Redesigning a Minibinder Against an Endonuclease from *Metallosphaera hakonensis*

Target, an endonuclease from *Metallosphaera hakonensis* (possibly one domain of it): MGSMAEEWETDYEEVRLFFKEVLEAERIDLSSMNTFTFKDKEGKFGLKGVTYKINILTAHGKVYLIELKSFANADDVDWFFFKTSVIAKALGFSEPIRMFMAVTATDEALERAKEYGIKMLAADVIEKPKPRRSGGRKLQS

Starting binder, a 63-residue minibinder: PNRLFKALLKLLDRLEKKYERYVERGEEKSPKAVKVLENIERILYMFEKYEKTGKPPRWYRYQ

Modelled complex:
């Protein structure tokens, strides 16, 4: 693994604005959401020397740990579950609510979120390509 | 005019402008630019599906 630090995705701000607008109609107010950065220098809670970044929202006496992505696959959900477990231990959250919001997600990502008990929202879901698809399909503009 | 659809159009516009800036700098082949383009393409494909099926955008939720 090359990077010891998690970085916000290139399109994070665009995606954040998208969800802020759409979730206002769902009565979820992201304006009180704050970014949080945690470096686990000694590996006390997770991977040594890794910097984790997460969005935290406190509402109605509950703590929400939130991920916003343009695209999510199952690996992204796995990473989210792992890092939120690290952050929860580090900050003493006993029962954080995990929320993962993606513009597009694979069906495997939604399945993995179900397995972890993560609340997941997506504007579109794409099916995992079946093994041995002849001629592989790629969307061209 | 679906609120989700309108928000997706705004997102597409923002991403396209971001990608155009990479092109203006000669950076369209960079990993960051390629990622933005991939996200644009996913949104365009989503709209193609809406047009083809006649079904408006809707949320997929779990838990």
């Amino acid at each position: 693994m090359g990077s010891m630090a998690e970085e916000w995705e290139t399109d994070y701000e665009e995606v954040r604005l998208f969800f802020k607008e759409v979730l206002e109609a769902e009565r979820i107010d992201l304006s009180s959401m704050n970014t949080f950065t945690f470096k686990d220098k000694e590996g006390k809670f997770g991977l040594k020397g890794v910097t984790y970044k997460i969005n935290i929202l406190t509402a109605h006496g509950k703590v929400y740990l939130i991920e916003l992505k343009s695209f999510a696959n199952a690996d992204d959900v796995d990473w989210f579950f792992f890092k939120t477990s690290v952050i929860a231990k580090a900050l003493g959250f006993s029962e954080p609510i995990r929320m993962f919001m993606a513009v597009t997600a694979t069906d495997e990502a939604l399945e993995r979120a179900k397995e972890y008990g993560i609340k997941m929202l997506a504007a579109d879901v794409i099916e995992k390509p079946k093994p041995r698809r002849s001629g592989g399909r790629k969307l061209q503009s | 005019p679906n609120r989700l659809f309108k928000a997706l159009l705004k997102l597409l516009d923002r991403l396209e402008k971001k990608y155009e800036r990479y092109v203006e700098r000669g950076e369209e082949k960079s990993p960051k630019a390629v990622k933005v383009l991939e996200n644009i393409e996913r949104i365009l494909y989503m709209f193609e599906k809406y047009e083809k099926t006649g079904k408006p955008p809707r949320w997929y939720r779990y838990q």

The structures and the effects of mutations described here were all computed, and none was measured in an experiment.

Trial 1. The starting design served as the first reference, and two of its arginines were replaced by valine: R42V in helix 2 and R61V in the C-terminal strand. In the reference, R42 lay against F71 and T104 of the target, while R61 formed a salt bridge with the target's E26 and rested on L121. The double variant was built from the reference. Toward the target, it was predicted to be a far weaker binder, so the starting design remained the reference. V42 kept its contact with T104 but lost F71, and V61 was left with only slight contact with M120 and L121. Nearby, the binder's K10 lost its salt bridge with E21, and R14 gained one. A likely reason is that valine, being uncharged, could not replace the salt bridge to E26, but the trial does not separate the two mutations.

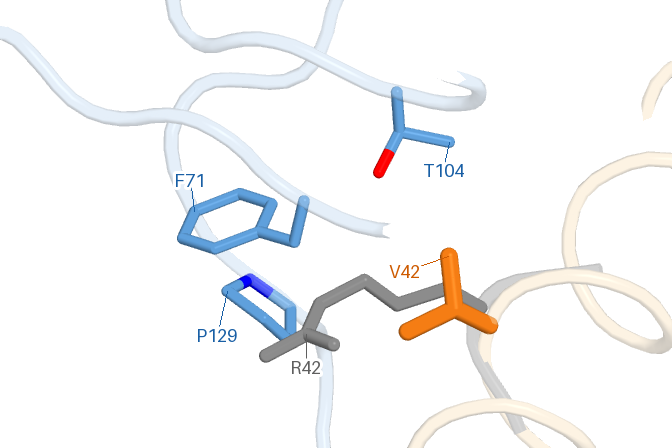
R42V in the binder, with the old side chain in gray, the new one in orange and target residues F71, T104 and P129 in blue. Here and below, any dashes link polar atoms that lie close in one sampled model; the description keeps to bonds found in a majority of the models.

Trial 2. The single mutation W59L changed a loop residue just before the C-terminal strand. W59 spread over a nonpolar area of the target, touching F18, F19, V22, L121, A122 and A123. In the W59L variant, the binder's hold on the target was predicted to be stronger, and this variant became the new reference. L59 touched only V22 and L121, fewer residues than the tryptophan had. Elsewhere, the binder's K18 gained a salt bridge with D11, A7 reached E21 and L15 reached D11, while K32 lost T10. The smaller side chain stayed nonpolar, which suits V22 and L121, but the contacts at position 59 do not explain why it should do better than tryptophan.

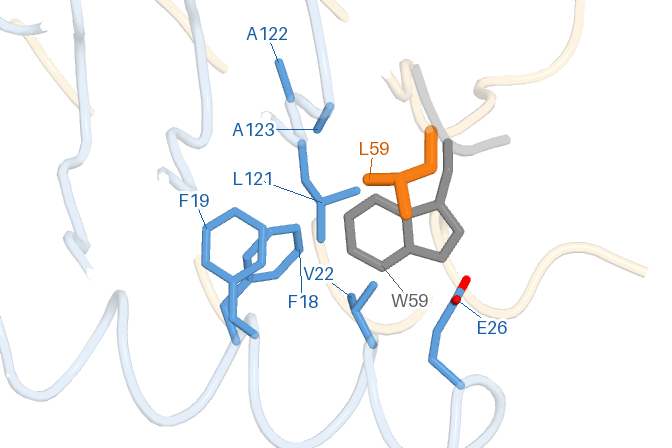
W59L in the binder, near target residues F18, F19, V22, E26, L121, A122 and A123.

Trial 3. Two residues that both touched L139, near the end of the target chain, were changed together: Y19S in helix 1 and I40Y in helix 2. With both mutations in place, the binder was predicted to bind the target about as well as before, and the reference was kept. Neither S19 nor Y40 made a steady contact with the target. The likely inference is that the contacts with L139 had contributed little to the predicted binding.

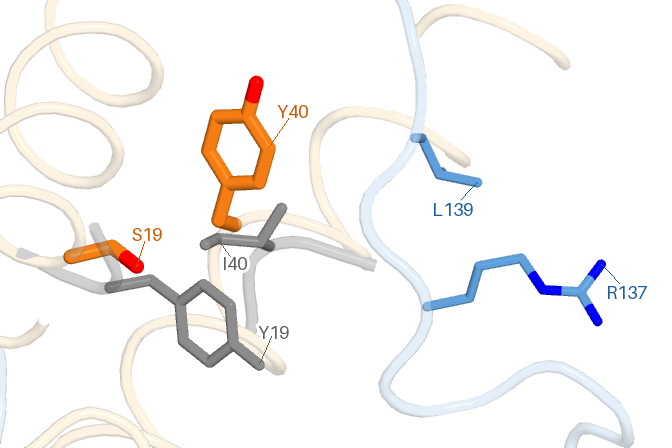
Y19S and I40Y in the binder, near target residues R137 and L139.

Trial 4. L8V shortened a helix 1 side chain that lay against the target's F18, and Y60F removed the hydroxyl from a tyrosine in the strand. Y60 paired with A122 through a hydrogen bond between the two backbones, and it also touched A122, A123, D124 and V125. The double variant was built from the reference. Toward the target, it was predicted to be the weaker binder, and it was set aside. V8 still touched F18, and F60 kept both the backbone pairing and all four neighbors. Elsewhere, K18 lost its salt bridge with D11 while K18 and V36 gained contact with T10, and K49 gained a hydrogen bond to the backbone of V125. The smaller valine may have filled the space beside F18 less well, though Y60F could also have played a part.

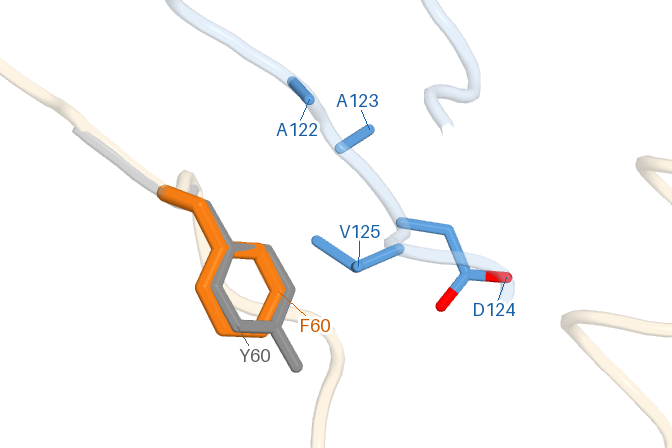
Y60F in the binder, near target residues A122, A123, D124 and V125.

Trial 5. K35E reversed the charge of a helix 2 residue. K35 had made only slight contact with the target's D11. In the K35E variant, the binder's hold on the target was predicted to be about the same, and the reference did not change. E35 gained hydrogen bonds to T10, both to its side chain and to its backbone, and it packed against that residue. It also came close to E9, which carries the same negative charge. Repulsion from E9 may have offset what the new hydrogen bonds offered.

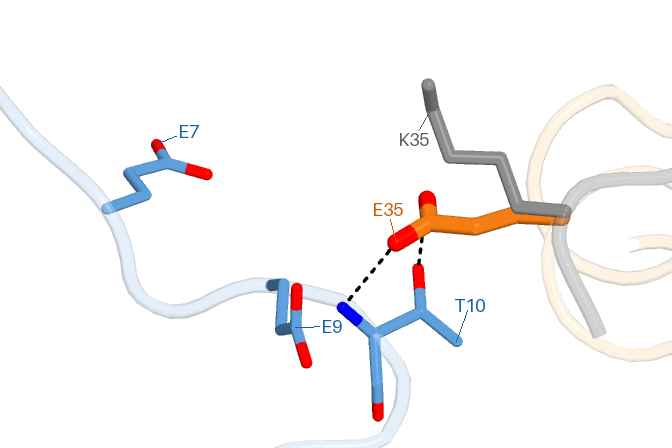
K35E in the binder, near target residues E7, E9 and T10.

Trial 6. Neighboring strand residues were changed together, R61H and Y62L. R61 held its salt bridge with E26, and Y62 paired with M120 backbone to backbone. With these mutations in place, the binder was predicted to bind the target about equally well, so the reference stood. H61 lost the salt bridge and lay against L121. L62 kept the backbone pairing and touched L110, A113, K114 and M120. The added nonpolar contact of L62 may have made up for the lost salt bridge, but the two effects were not tested apart.

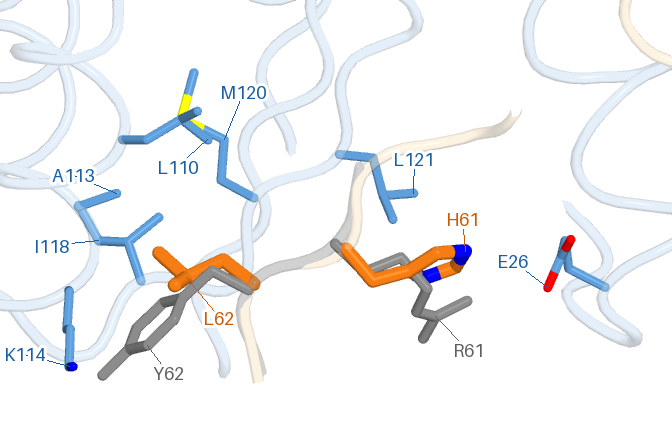
R61H and Y62L in the binder, near target residues E26, L110, A113, K114, I118, M120 and L121.

Trial 7. R58Y altered a loop residue next to position 59. R58 made only slight contact with A122 and A123 of the target. The variant was built from the reference. Toward the target, it was predicted to be neither stronger nor weaker to any clear degree, and it was not carried forward. Y58 made the same slight contact with the same two alanines. With so little contact before or after, the side chain probably had little influence here.

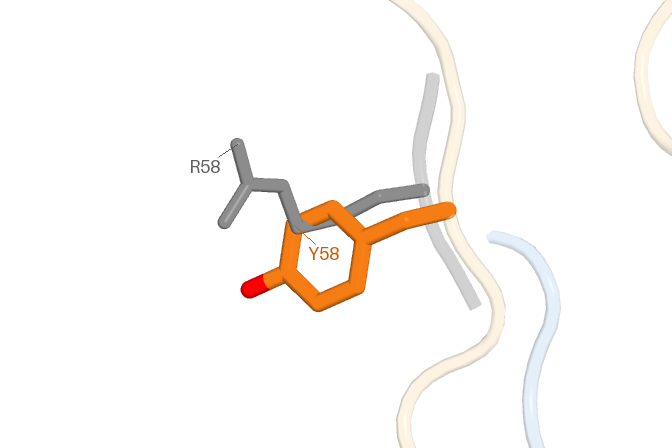
R58Y in the binder, at a position with no target residue close enough to be drawn.

Trial 8. L4V shortened a nonpolar residue near the start of helix 1, where L4 rested on F18. K49R, in helix 2, exchanged one positive side chain for another at a position where K49 formed a salt bridge with D124. In the double variant, the binder's hold on the target was predicted to be stronger, and it became the new reference, carrying W59L, L4V and K49R. R49 kept the salt bridge, while V4 made only slight contact with F18 and V22. Y60 no longer touched D124 or V125. These contacts do not explain the gain, which belongs to the pair and cannot be assigned to either mutation.

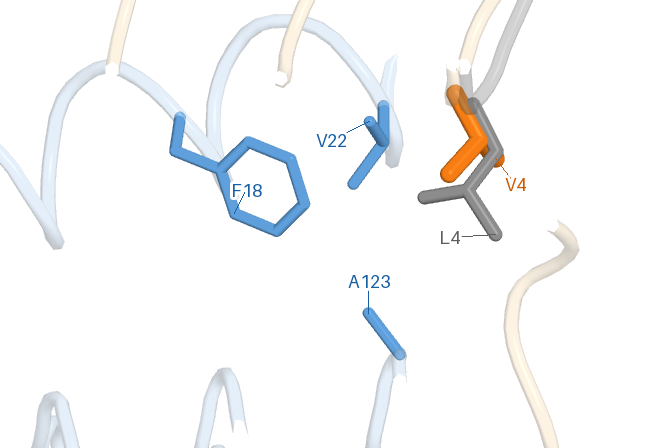
L4V in the binder, near target residues F18, V22 and A123.

Trial 9. K10N replaced a helix 1 lysine that packed against E21 and formed a salt bridge with it. N39Y replaced a helix 2 asparagine that made hydrogen bonds to D11 and S70 and also packed against S70. With both mutations in place, the binder was predicted to bind the target less well, and the reference was retained. N10 kept only a hydrogen bond to E21, and Y39 touched D11 and S70 without hydrogen bonding to either. R14 gained a salt bridge with E21, but K18 lost its own with D11, and A7 and L15 lost their contacts with E21 and D11. Losing the positive charge opposite E21 at position 10 is a plausible cause, as is losing the hydrogen bonds of N39.

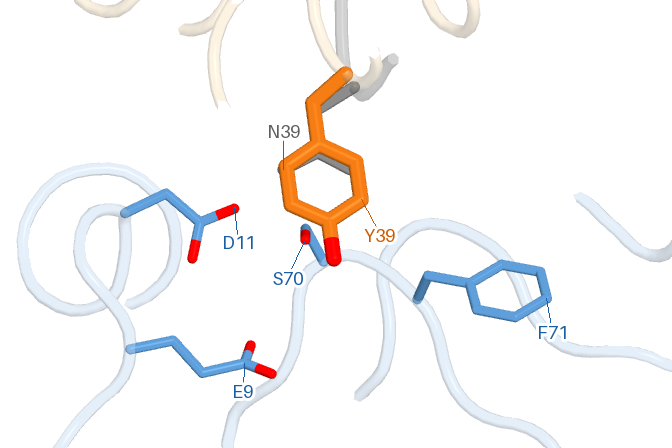
N39Y in the binder, near target residues E9, D11, S70 and F71.

Trial 10. R49K restored the lysine of the starting design in helix 2, where R49 formed a salt bridge with D124. L59R placed a charged side chain in the loop, where L59 touched V22 and L121. The double variant was built from the reference. Toward the target, it was predicted to be a far weaker binder, and it was dropped. K49 kept the salt bridge with D124. R59 formed a new one with E26 but lost both nonpolar contacts. Y60 lost A122 and A123 and gained L110, and R42 lost T104. Arginine probably suits the nonpolar surroundings of V22 and L121 poorly, and its salt bridge did not compensate, although R49K was present as well.

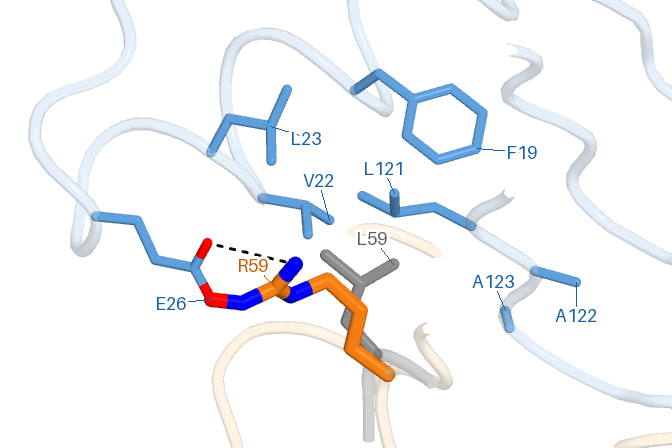
L59R in the binder, near target residues F19, V22, L23, E26, L121, A122 and A123.

Trial 11. A7I enlarged a small helix 1 residue that touched F18 and E21, and M46Y changed a helix 2 residue that lay against D124. In this variant, the binder's hold on the target was predicted to be far weaker, and the reference stayed in place. I7 kept its two contacts and added V22, while Y46 still touched D124. Elsewhere, K18 exchanged its salt bridge with D11 for contact with T10, and Y62 lost V125. The larger isoleucine may have crowded the closely packed helix, but the local contacts do not show this, and M46Y may share the blame.

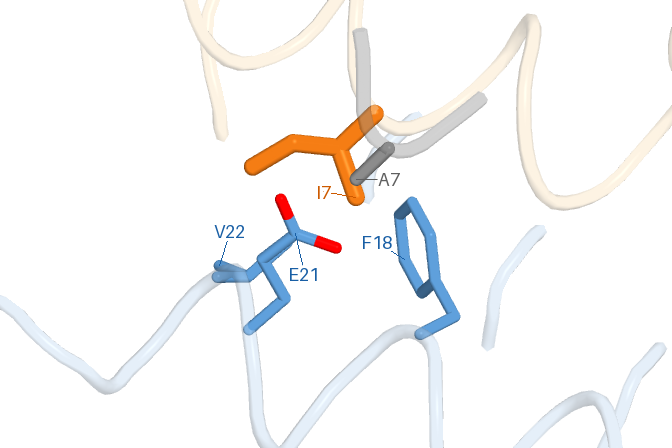
A7I in the binder, near target residues F18, E21 and V22.

Trial 12. R14L removed a charge from helix 1, where R14 packed against E14 and L17 of the target. K35F placed an aromatic ring in helix 2, where K35 had only slight contact with D11. With both mutations in place, the binder was predicted to bind the target about as well as the reference, which was therefore kept. L14 still touched E14 but not L17, while F35 packed against E9, T10 and D11. K18 lost its salt bridge with D11, Y22 gained a hydrogen bond to T10, and K32 gained contact with T10. The new contacts around T10 may have balanced the losses.

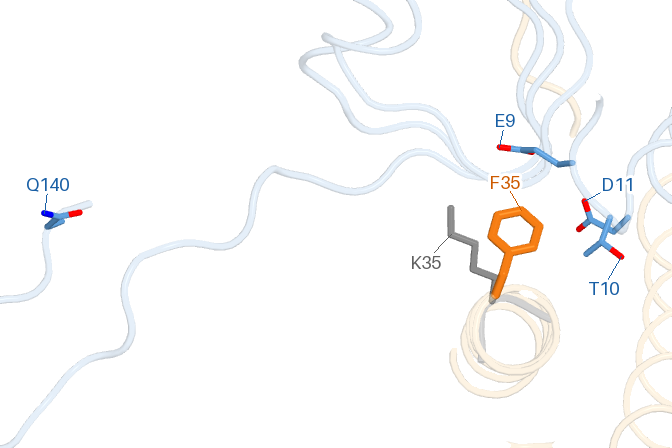
K35F in the binder, near target residues E9, T10, D11 and Q140.

Trial 13. L11P put a proline in the middle of helix 1, where L11 touched E14, F18 and V103 of the target. The variant was built from the reference. Toward the target, it was predicted to be a far weaker binder, and the reference was unchanged. The modelling gave no reliable placement of this variant on the target, so no new contacts can be described. Proline commonly disrupts a helix when placed in its interior, and that is the likely cause.

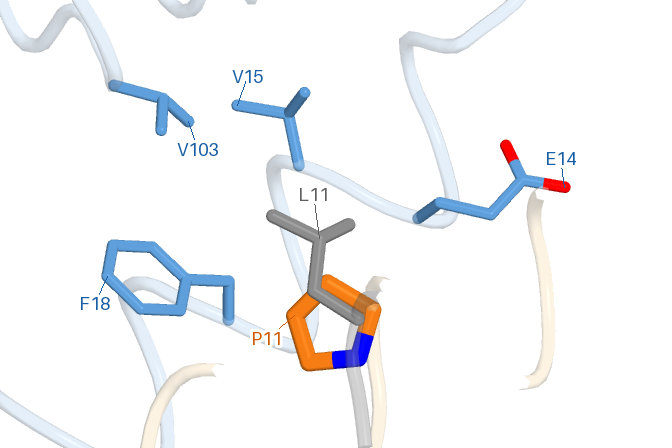
L11P in the binder, laid onto the earlier design's pose, near target residues E14, V15, F18 and V103.

Trial 14. R3I and K10R both lay in helix 1. R3 made a hydrogen bond to the backbone of E21, packed against V22 and formed a salt bridge with E24, while K10 packed against E21 and formed a salt bridge with it. In the double variant, the binder's hold on the target was predicted to be about the same, and the reference was kept. I3 lost all of the arginine's contacts and touched A25 instead. R10 kept both interactions with E21, as expected when one positive side chain replaces another. The contacts of R3 were apparently not essential in this setting.

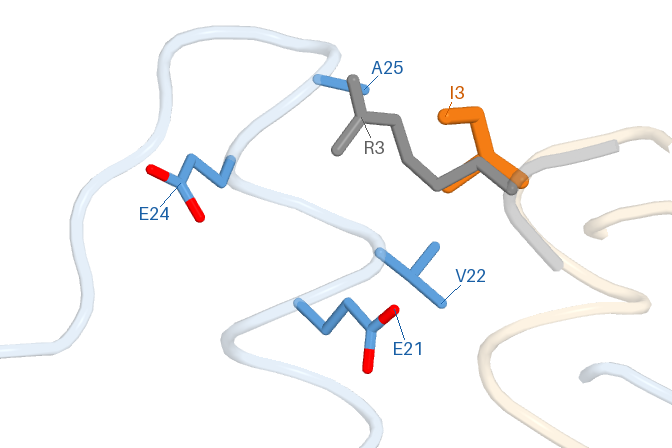
R3I in the binder, near target residues E21, V22, E24 and A25.

Trial 15. R49N removed the charge that formed a salt bridge with D124, and Y62I changed the strand residue that touched L110, M120 and V125 and paired with M120 through the backbone. With both mutations in place, the binder was predicted to bind the target about equally well, and the reference did not change. N49 made no steady contact. I62 kept the backbone pairing, lost V125 and gained K114, while Y60 gained D124 and V125. The retained pairing and nonpolar contacts may have helped to offset the lost salt bridge.

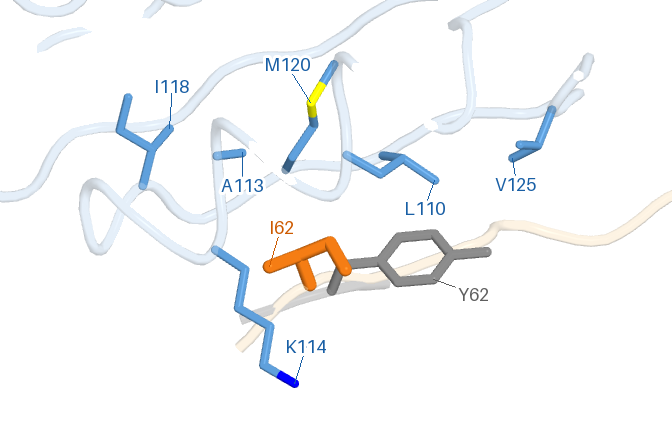
Y62I in the binder, near target residues L110, A113, K114, I118, M120 and V125.

Trial 16. L11R placed a charge in the middle of helix 1, where L11 touched E14, F18 and V103, and R58F changed the loop residue with only slight contact with A122 and A123. The double variant was built from the reference. Toward the target, it was predicted to be a far weaker binder, and it was not adopted. R11 still touched F18 and V103 and gained a hydrogen bond to S70, but it lost E14. F58 kept its slight contact. V4 gained V22 and Y60 gained V125, while K18 lost its salt bridge with D11, L15 lost D11 and N39 no longer packed against S70. A charged side chain probably fits poorly beside F18 and V103, though R58F was not tested alone.

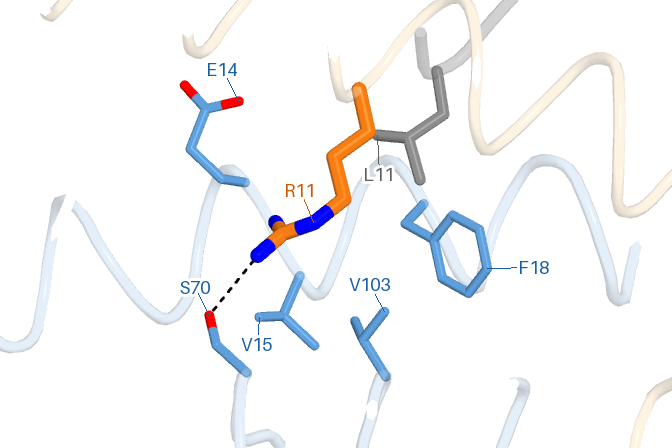
L11R in the binder, near target residues E14, V15, F18, S70 and V103.

Trial 17. K10R again exchanged the lysine facing E21 for arginine, and Y62E put a negative charge on the strand, where Y62 touched L110, M120 and V125 and paired with M120. In this variant, the binder's hold on the target was predicted to be about the same, and the reference stayed as it was. R10 kept its packing and salt bridge with E21. E62 kept the backbone pairing and touched L110 and K114, and Y60 gained D124 and V125. The positive charge of K114 may have helped the target to tolerate the glutamate.

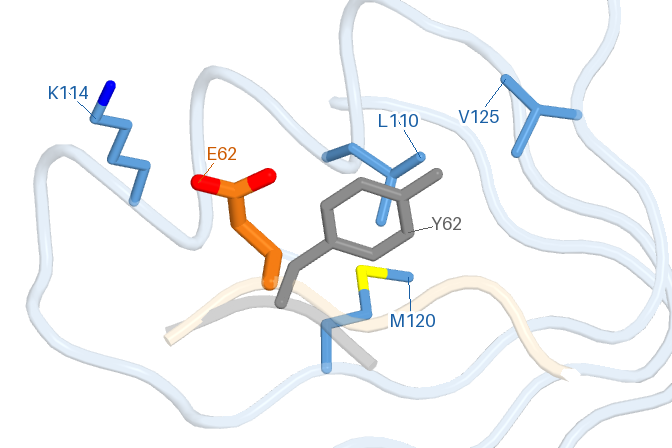
Y62E in the binder, near target residues L110, K114, M120 and V125.

The best design overall was therefore the reference set in Trial 8, which differs from the starting binder by L4V, K49R and W59L. It was predicted to bind far better than the starting design.

Final binder: PNRVFKALLKLLDRLEKKYERYVERGEEKSPKAVKVLENIERILYMFERYEKTGKPPRLYRYQ

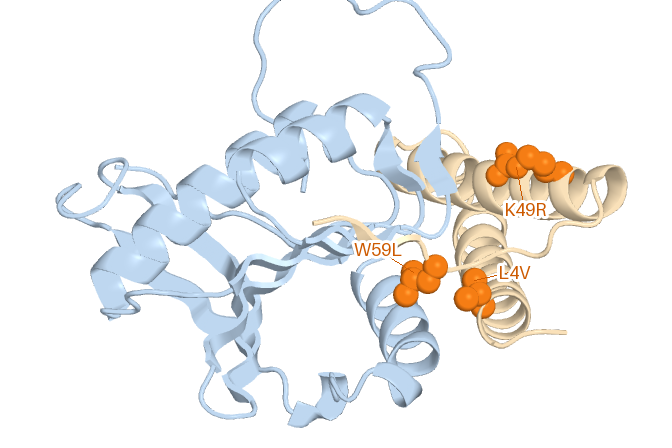
The whole final complex, with the target in pale blue, the binder in pale orange and the side chains that differ from the start as orange spheres.

Taken together, the predictions favor a binder whose helix 1 sets nonpolar side chains against F18 and V103 of the target. Position 11 is the clearest case: leucine was favored, and both proline and arginine, the latter tested with a second mutation, were far worse. Leucine at position 8 and a small alanine at position 7 also appear to suit this surface, but their replacements were tested only in pairs. Around this nonpolar center the target is acidic, and a positive side chain at position 10 is favored opposite E21, where lysine and arginine served about equally. Asparagine at position 39 may matter for its hydrogen bonds to D11 and S70.

At position 59, near V22 and L121, leucine was favored over tryptophan, and arginine is best avoided. The strand pairs with A122 and M120 through its backbone, so side chains there have more freedom: leucine, isoleucine and glutamate at position 62 all did about as well as tyrosine. The salt bridges at positions 61 and 49 look useful but not indispensable, because histidine at 61 and asparagine at 49 were tolerated in paired trials, whereas valine at 61, together with R42V, was not. Positions 35 and 58 had little effect and leave room for other needs. The main things to avoid are a proline within helix 1 and a charge placed against the nonpolar center, even when that charge finds a new partner.